# A minibinder against an NlpC/P60 domain protein

A tyrosine on a target helix was the most distinctive residue of this site, an aromatic ring among aliphatic, polar and charged side chains. The target was an NlpC/P60 domain-containing protein from Campylobacterales, and the binder was a 63-residue minibinder. All structures and effects on binding described here were computed, and none was tested experimentally.

Target sequence: MLKKYLFLFLIPLFFTACSYTTNPLVNPNIENIQSDDELTNLLLNHYYEWKGVKYKYGGNSKKGIDCSAFIQKTYITKLNVKIPRTTYYQSRVGKSVAKINAKAGDLVFFKTGKNSRHVGIYLDDGKFMHVSKKKGVIISSLDNIYFKKHFWKIQRVLEEN

Starting binder: LNLTGMTKKEQKKSLRAAIKDTKAEIRKNATKALMMYLVSLEVVLHEVEDMPEGSKRADYVIN

This is the structural model for those sequences.
Amino acid sequence: MLKKYLFLFLIPLFFTACSYTTNPLVNPNIENIQSDDELTNLLLNHYYEWKGVKYKYGGNSKKGIDCSAFIQKTYITKLNVKIPRTTYYQSRVGKSVAKINAKAGDLVFFKTGKNSRHVGIYLDDGKFMHVSKKKGVIISSLDNIYFKKHFWKIQRVLEEN
Amino acid sequence: LNLTGMTKKEQKKSLRAAIKDTKAEIRKNATKALMMYLVSLEVVLHEVEDMPEGSKRADYVIN
């Protein structure tokens, strides 16, 4: 049921700063997420759309994207949720969650150097998607020696989901 | 899939074959389980690609 005729440009009135100003179908998948399985599938579809897109510092498109921009774009385009642009501010939103309790959509953070932080989106089974400087948009494992060593924390932005 | 004892080249070949077969199963009937299995194979393939030539993984089992 695709309503491409949704002209609900509907002005989010004077105080709504939402990037998505329509109710029905600007992002048709967001309103149908009823379980962790549905969210995992939505995120996997998003991954395969972006798979292999190269890393670019400050990048924000399929011509190149950085780690926190990919998180932000995923959240806004697939979940209709606005989050900060930078890894620094992303690491401060939501609530802390123990690694063993991670679930689909949680933000996974790493300390990769003295002033270097990295972020990804948790999927399932210890897997997360992110933007590797070497490999671009990729899925990796929290059980990998490198990511285990550099693991920092998990933040849950999505309520109860 | 058991990669124990294989060289990097052998692991890549096994993983690419399993990926091809898993994609064929997904085309027949996509499920979350098959999609996550495909993800797991691709994760391990990327990790194997980062290994030094001729090296072996110690005791690898794909979950």

The binder's second helix lay across the site, reaching from the target's Asp37 and Asp124, past Tyr48 and Ile139, to Lys134 and Lys135. Each variant was made from the best design so far and compared with it.

## The first helix and the Asp124 side

The binder was first changed by Ser14 to Ala, at a position in its first helix with no steady target contact. No net effect on binding was predicted. Alanine made no steady contact either, which probably explained the tie, and the starting design was kept.

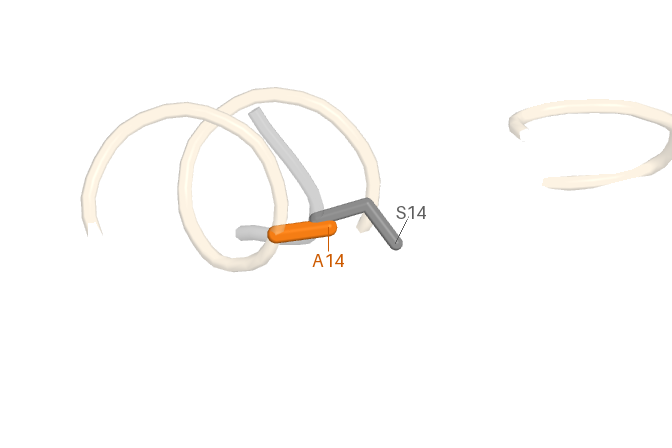
Ser14 to Ala, with no target residue near enough to draw; close-ups show the old side chain in gray, the new one in orange and target residues in blue. Each close-up shows one of several predicted models, with close polar atoms joined by dashes; some don't hold up in repeat predictions, and the text doesn't count them.

The next variant combined Lys32 to Tyr, Val43 to Leu and Glu47 to Tyr. Lys32 had lain against the target's Thr40 and formed salt bridges with Asp37 and Asp124, Val43 had rested on Lys127, Ile139 and Ser140, and Glu47 had hydrogen-bonded to Asn144. All told, the variant was predicted to bind far more weakly. It could not be placed reliably on the target, and no single mutation could be blamed.

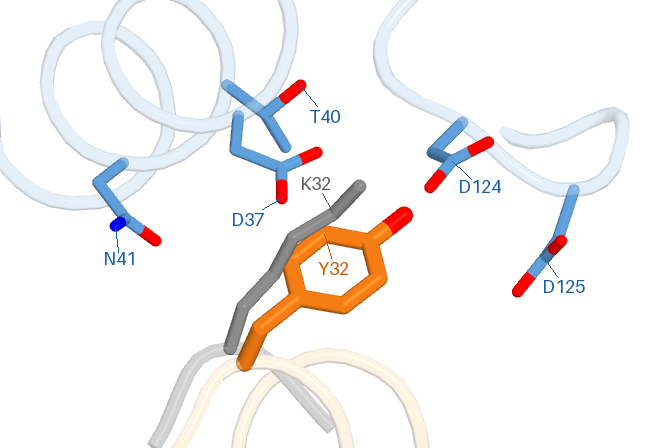
Lys32 to Tyr, with the variant laid onto the earlier pose, near target Asp37, Thr40 and Asp124.

Val39 to Leu lengthened a side chain that sat against the target's Lys127 and Ile139. The mutation greatly weakened predicted binding. Leucine touched Leu44 and Ile139, and the binder shifted, suggesting that the extra bulk did not fit in the original pose.

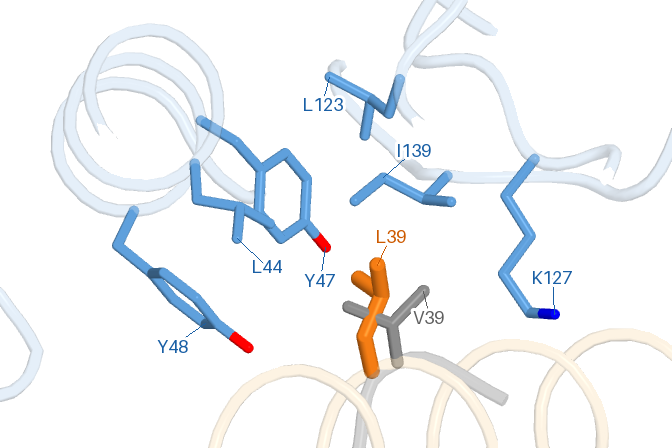
Val39 to Leu among target Leu44, Tyr48, Lys127 and Ile139.

Lys32 to Tyr was tried again, now with Met51 to Val and Arg57 to Met. Of the old residues, only Lys32 had steady target contacts, at Asp37, Thr40 and Asp124. With these mutations introduced, predicted binding improved, and all three were carried forward in the new best design so far. Tyr32 lay against Thr40 and hydrogen-bonded to Asp124, while the two loop positions stayed out of contact. The salt bridges thus appeared dispensable, though the gain could not be assigned to any one mutation.

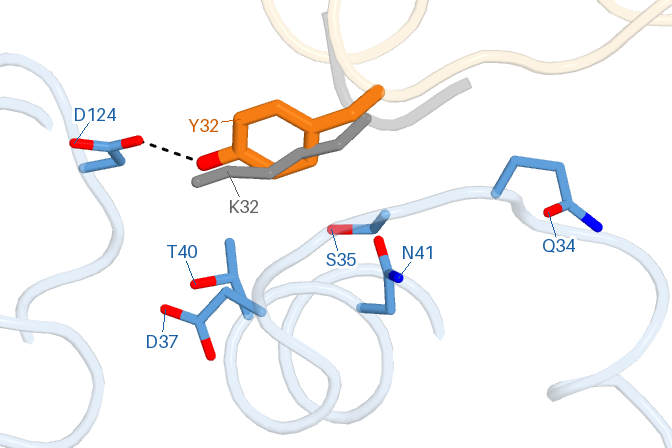
Lys32 to Tyr beside target Asp37, Thr40, Asn41 and Asp124.

The binder was then changed by Met36 to Leu, where methionine had rested on the target's Asp124. A large impairment followed in the model, so Met36 stayed. Leucine only grazed Asp124, perhaps because its branched side chain lacked methionine's reach and flexibility.

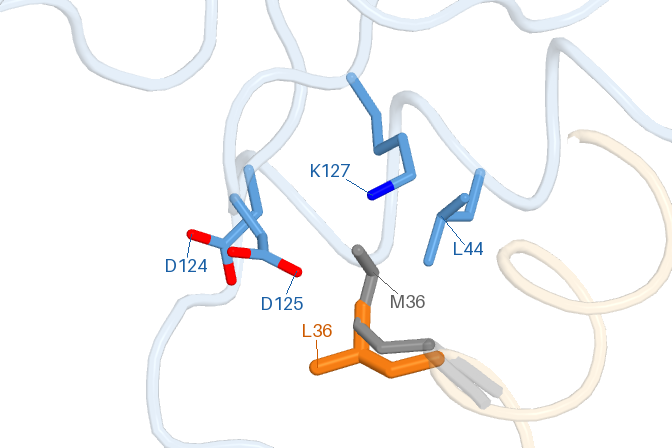
Met36 to Leu near target Leu44, Asp124 and Lys127.

## The binder's acidic side chains

Glu42 to Tyr replaced a residue that hydrogen-bonded to the target's Tyr48 and formed a salt bridge with Lys51. This variant was computed to bind much more weakly and was dropped. The ring lay against Lys51, and the binder's Leu38 gained contact with Tyr48, but these contacts apparently could not replace the carboxylate's polar bonds.

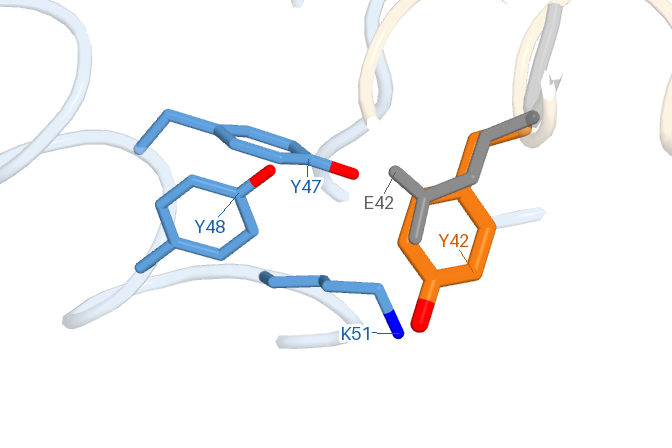
Glu42 to Tyr beside target Tyr47, Tyr48 and Lys51.

Asp50 to Leu altered the residue that formed salt bridges with the target's Lys134 and Lys135. It sharply weakened modelled binding. Leucine merely brushed Lys134, and the likely cost was the loss of a negative charge facing the lysines.

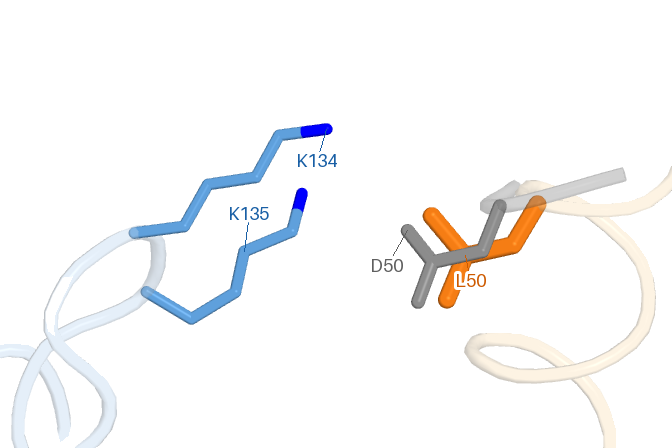
Asp50 to Leu facing target Lys134 and Lys135.

Glu42 to Asp shortened the binder's link to target Tyr48 and Lys51 by one carbon. With aspartate in place, binding was expected to weaken, though less severely than with tyrosine. The Lys51 salt bridge survived but the Tyr48 hydrogen bond did not, suggesting that both charge and length mattered. Glu42 was retained.

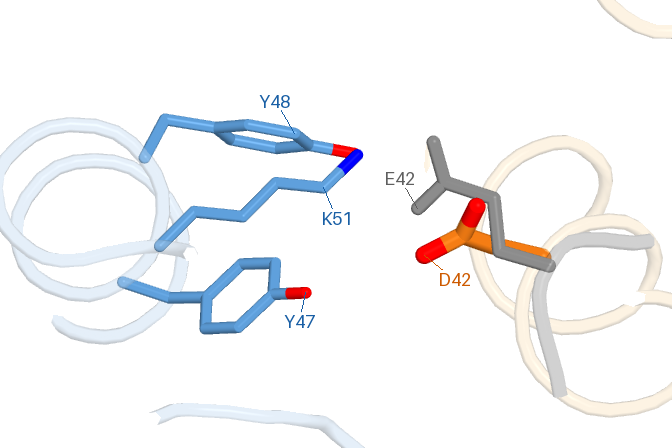
Glu42 to Asp beside target Tyr47, Tyr48 and Lys51.

Next the binder was changed by Glu47 to Arg, at the hydrogen bond to the target's Asn144. The predicted result was a severe impairment. No dependable pose emerged, leaving no contacts to explain it, although a longer side chain of opposite charge may have been a poor match for this lysine-rich site.

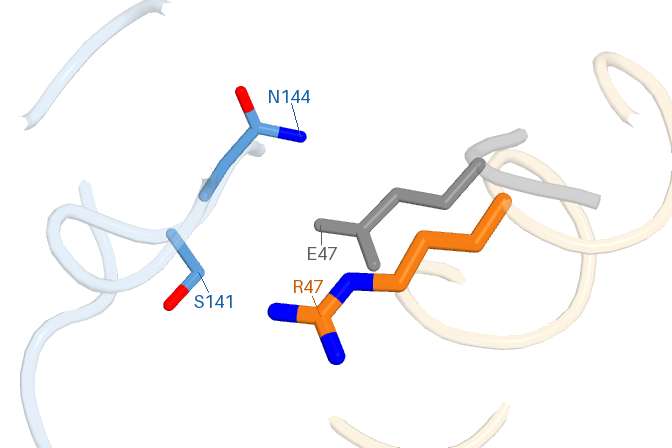
Glu47 to Arg near target Ser141 and Asn144.

Glu49 to Tyr replaced a residue that only skimmed the target's Lys135. Overall, the variant bound far more weakly in the prediction and was set aside. Tyrosine found no steady contact, and the binder shifted. Its Glu47 gained a hydrogen bond to the target's Ser141 backbone and contact with Asn144, and its Ala58 reached target Tyr146, but its His46 lost a backbone hydrogen bond with Lys135. Even a marginal residue seemed able to influence the pose, possibly through its charge.

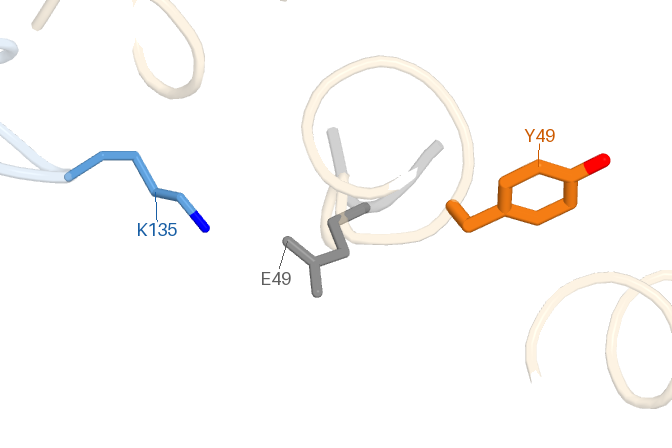
Glu49 to Tyr near target Lys135.

Met36 to Asn, Glu42 to Phe and Glu47 to His together changed the residues that met the target's Asp124, its Tyr48 and Lys51, and its Asn144, respectively. The combination greatly weakened predicted binding. The model gave no trustworthy placement and the effects could not be separated, though other substitutions at each position had already fared badly alone.

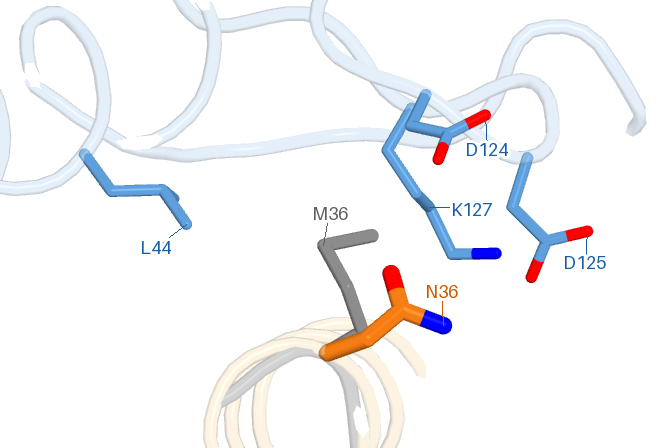
Met36 to Asn, with the variant laid onto the earlier pose, near target Leu44, Asp124 and Lys127.

## The patch around Thr40

Tyr32 to Ile replaced the ring that touched the target's Thr40 and hydrogen-bonded to Asp124. With isoleucine introduced, predicted binding stayed about the same, so Tyr32 was kept. Ile32 leaned on Asn41, while the binder's Met36 gained contact with target Leu44 and Lys127. The new packing may have offset the lost hydrogen bond.

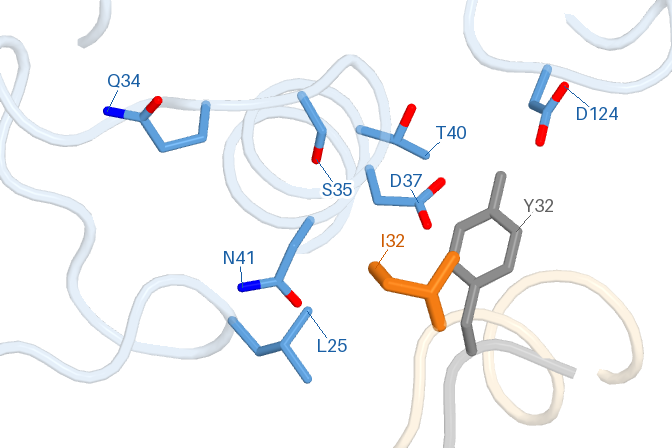
Tyr32 to Ile near target Asp37, Thr40, Asn41 and Asp124.

The binder was next changed by Thr31 to Ser, Tyr32 to Thr and Val43 to Tyr. Thr31 had no steady contact, Tyr32 met the target's Thr40 and Asp124, and Val43 met Lys127, Ile139 and Ser140. Computed binding was impaired, and the variant was dropped.

Ser31 grazed Asn41, Thr32 hydrogen-bonded to Asp37 and touched Thr40 and Asn41, and Tyr43 traded Ile139 for Ser141. The binder's Met36 and Leu38 also gained contacts, but its His46 and Glu47 lost their hydrogen bonds to target Lys135 and Asn144. Gains at one end of the helix seemingly failed to cover losses at the other, with no single mutation isolated as the cause.

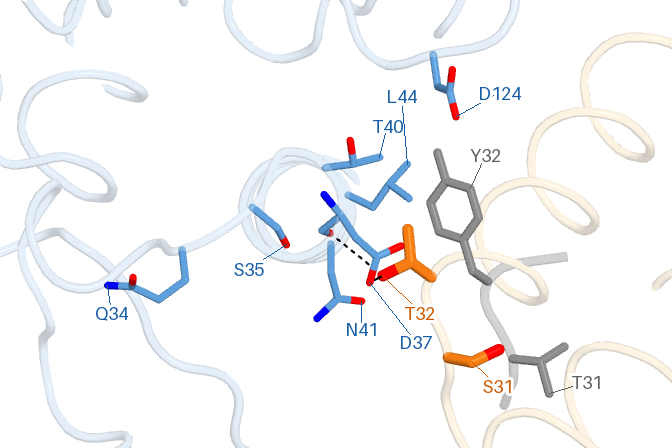
Tyr32 to Thr and Thr31 to Ser near target Asp37, Thr40 and Asn41.

## The Lys135 loop

His46 to Ser changed a residue that shared a backbone hydrogen bond with the target's Lys135. All told, this variant was predicted to bind more strongly, and it became the best design so far. Serine kept the backbone bond and added further hydrogen bonding to Lys135. A small hydroxyl side chain probably fitted against the loop more easily than a ring.

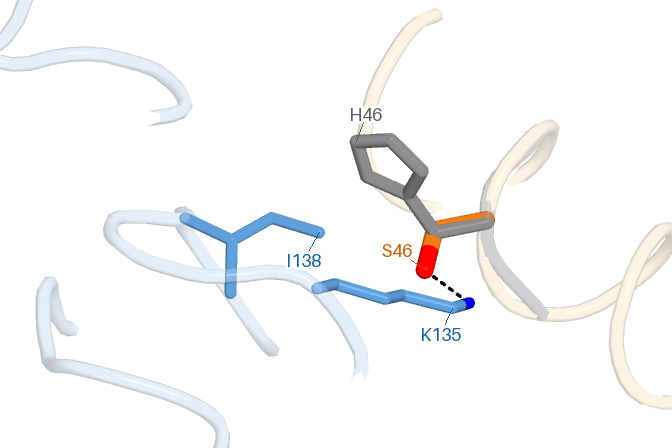
His46 to Ser, with the old binder laid onto the new pose, beside target Lys135 and Ile138.

Asp50 to Tyr put a ring where the carboxylate had paired with the target's Lys134 and Lys135. It weakened modelled binding by a wide margin. Tyrosine lay against both lysines but, like leucine, could form no salt bridge, which again pointed to a need for negative charge.

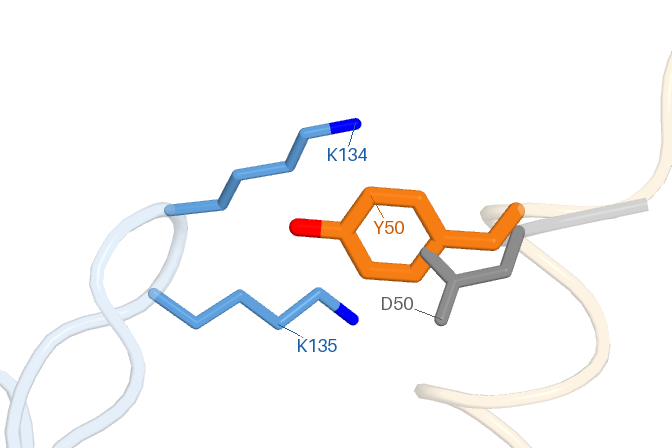
Asp50 to Tyr facing target Lys134 and Lys135.

Ser46 to Tyr enlarged the residue that now hydrogen-bonded to the target's Lys135. With this mutation, binding was expected to weaken, and serine stayed. The ring rested on Lys135 and Ile138, the hydrogen bonds disappeared and the pose moved, consistent with limited room beside the loop.

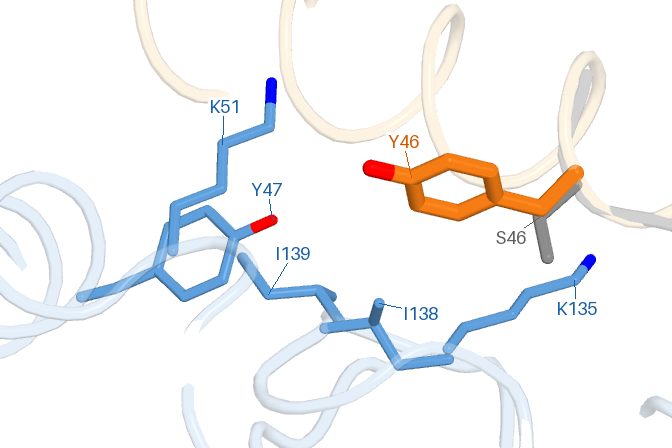
Ser46 to Tyr near target Lys135, Ile138 and Ile139.

## Around Tyr48 and Leu44

The binder was changed by Glu42 to Val, again at the link to target Tyr48 and Lys51. A large loss of binding was predicted. The binder adopted a different pose altogether, with valine against the target's Pro84, Tyr89, Arg92 and Val93. This suggested that the glutamate had helped hold the helix at its site.

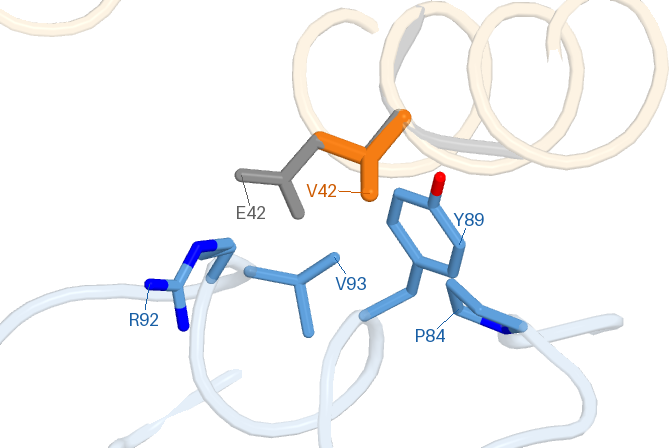
Glu42 to Val, with the old binder laid onto the new pose, near target Pro84, Tyr89, Arg92 and Val93.

Met35 to Arg replaced a side chain that lay on the target's Tyr48. The variant bound more strongly in the model and became the best design so far. Arginine hydrogen-bonded to Asn41 and Asn45 and ran along Leu44, which the binder's Val39 now also touched. Its aliphatic stem and polar tip appeared to suit a leucine flanked by asparagines.

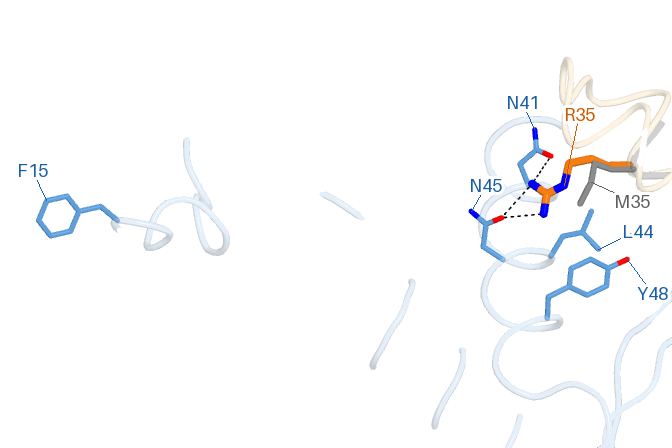
Met35 to Arg near target Asn41, Leu44, Asn45 and Tyr48.

Val39 to Pro altered the residue now seated against the target's Leu44, Lys127 and Ile139. It greatly weakened predicted binding and was not kept. Proline touched only Ile139 and, lacking a backbone NH, may also have distorted the helix.

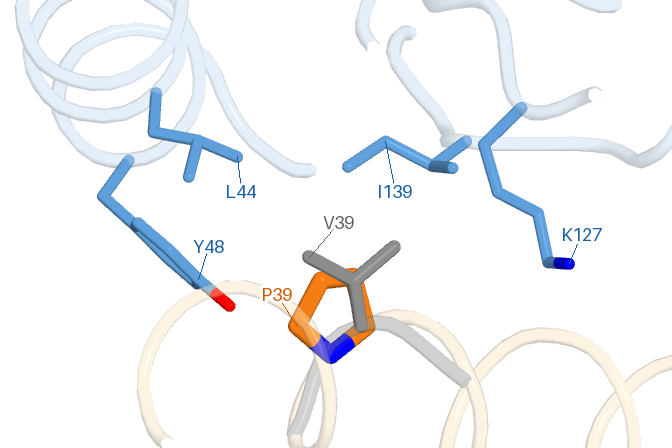
Val39 to Pro among target Leu44, Tyr48, Lys127 and Ile139.

## The interface as a whole

The best design overall carried Lys32 to Tyr, Met35 to Arg, His46 to Ser, Met51 to Val and Arg57 to Met. It was predicted to bind far better than the starting design, with a confidently modelled interface.

Final binder: LNLTGMTKKEQKKSLRAAIKDTKAEIRKNATYALRMYLVSLEVVLSEVEDVPEGSKMADYVIN

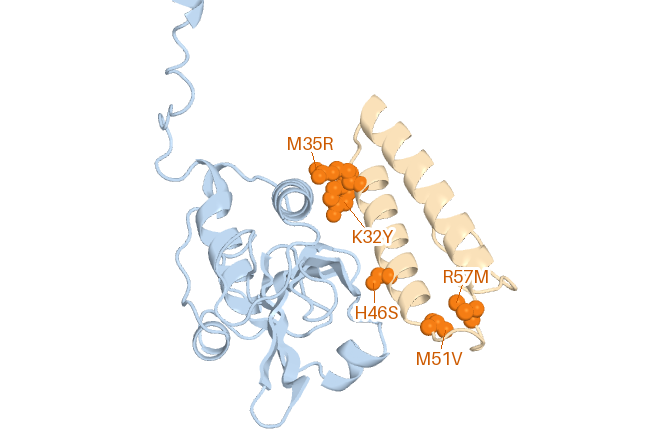
The final complex, with the target in pale blue, the binder in pale orange and side chains that differ from the start as orange spheres.

The predictions favored a helix with compact hydrophobic residues at its center. The binder's Val39 fitted against target Leu44, Lys127 and Ile139, where neither leucine nor proline served, and its Met36 did better than leucine beside target Asp124. Val43 covered the target's Lys127, Ile139 and Ser140, though larger residues there were tried only in combinations.

Around this center, the models favored well-matched polar groups: Arg35 for the target's Asn41 and Asn45, a small Ser46 for its Lys135, a full-length Glu42 for its Tyr48 and Lys51, Glu47 for its Asn144, and Asp50 for its Lys134 and Lys135 loop. Binder position 32 was more permissive, accepting tyrosine or isoleucine. The changes to avoid, by these predictions, were added bulk at binder positions 39 and 46, proline in the middle of the helix, and hydrophobic, aromatic or positive replacements for the acidic residues facing the target, including the peripheral Glu49.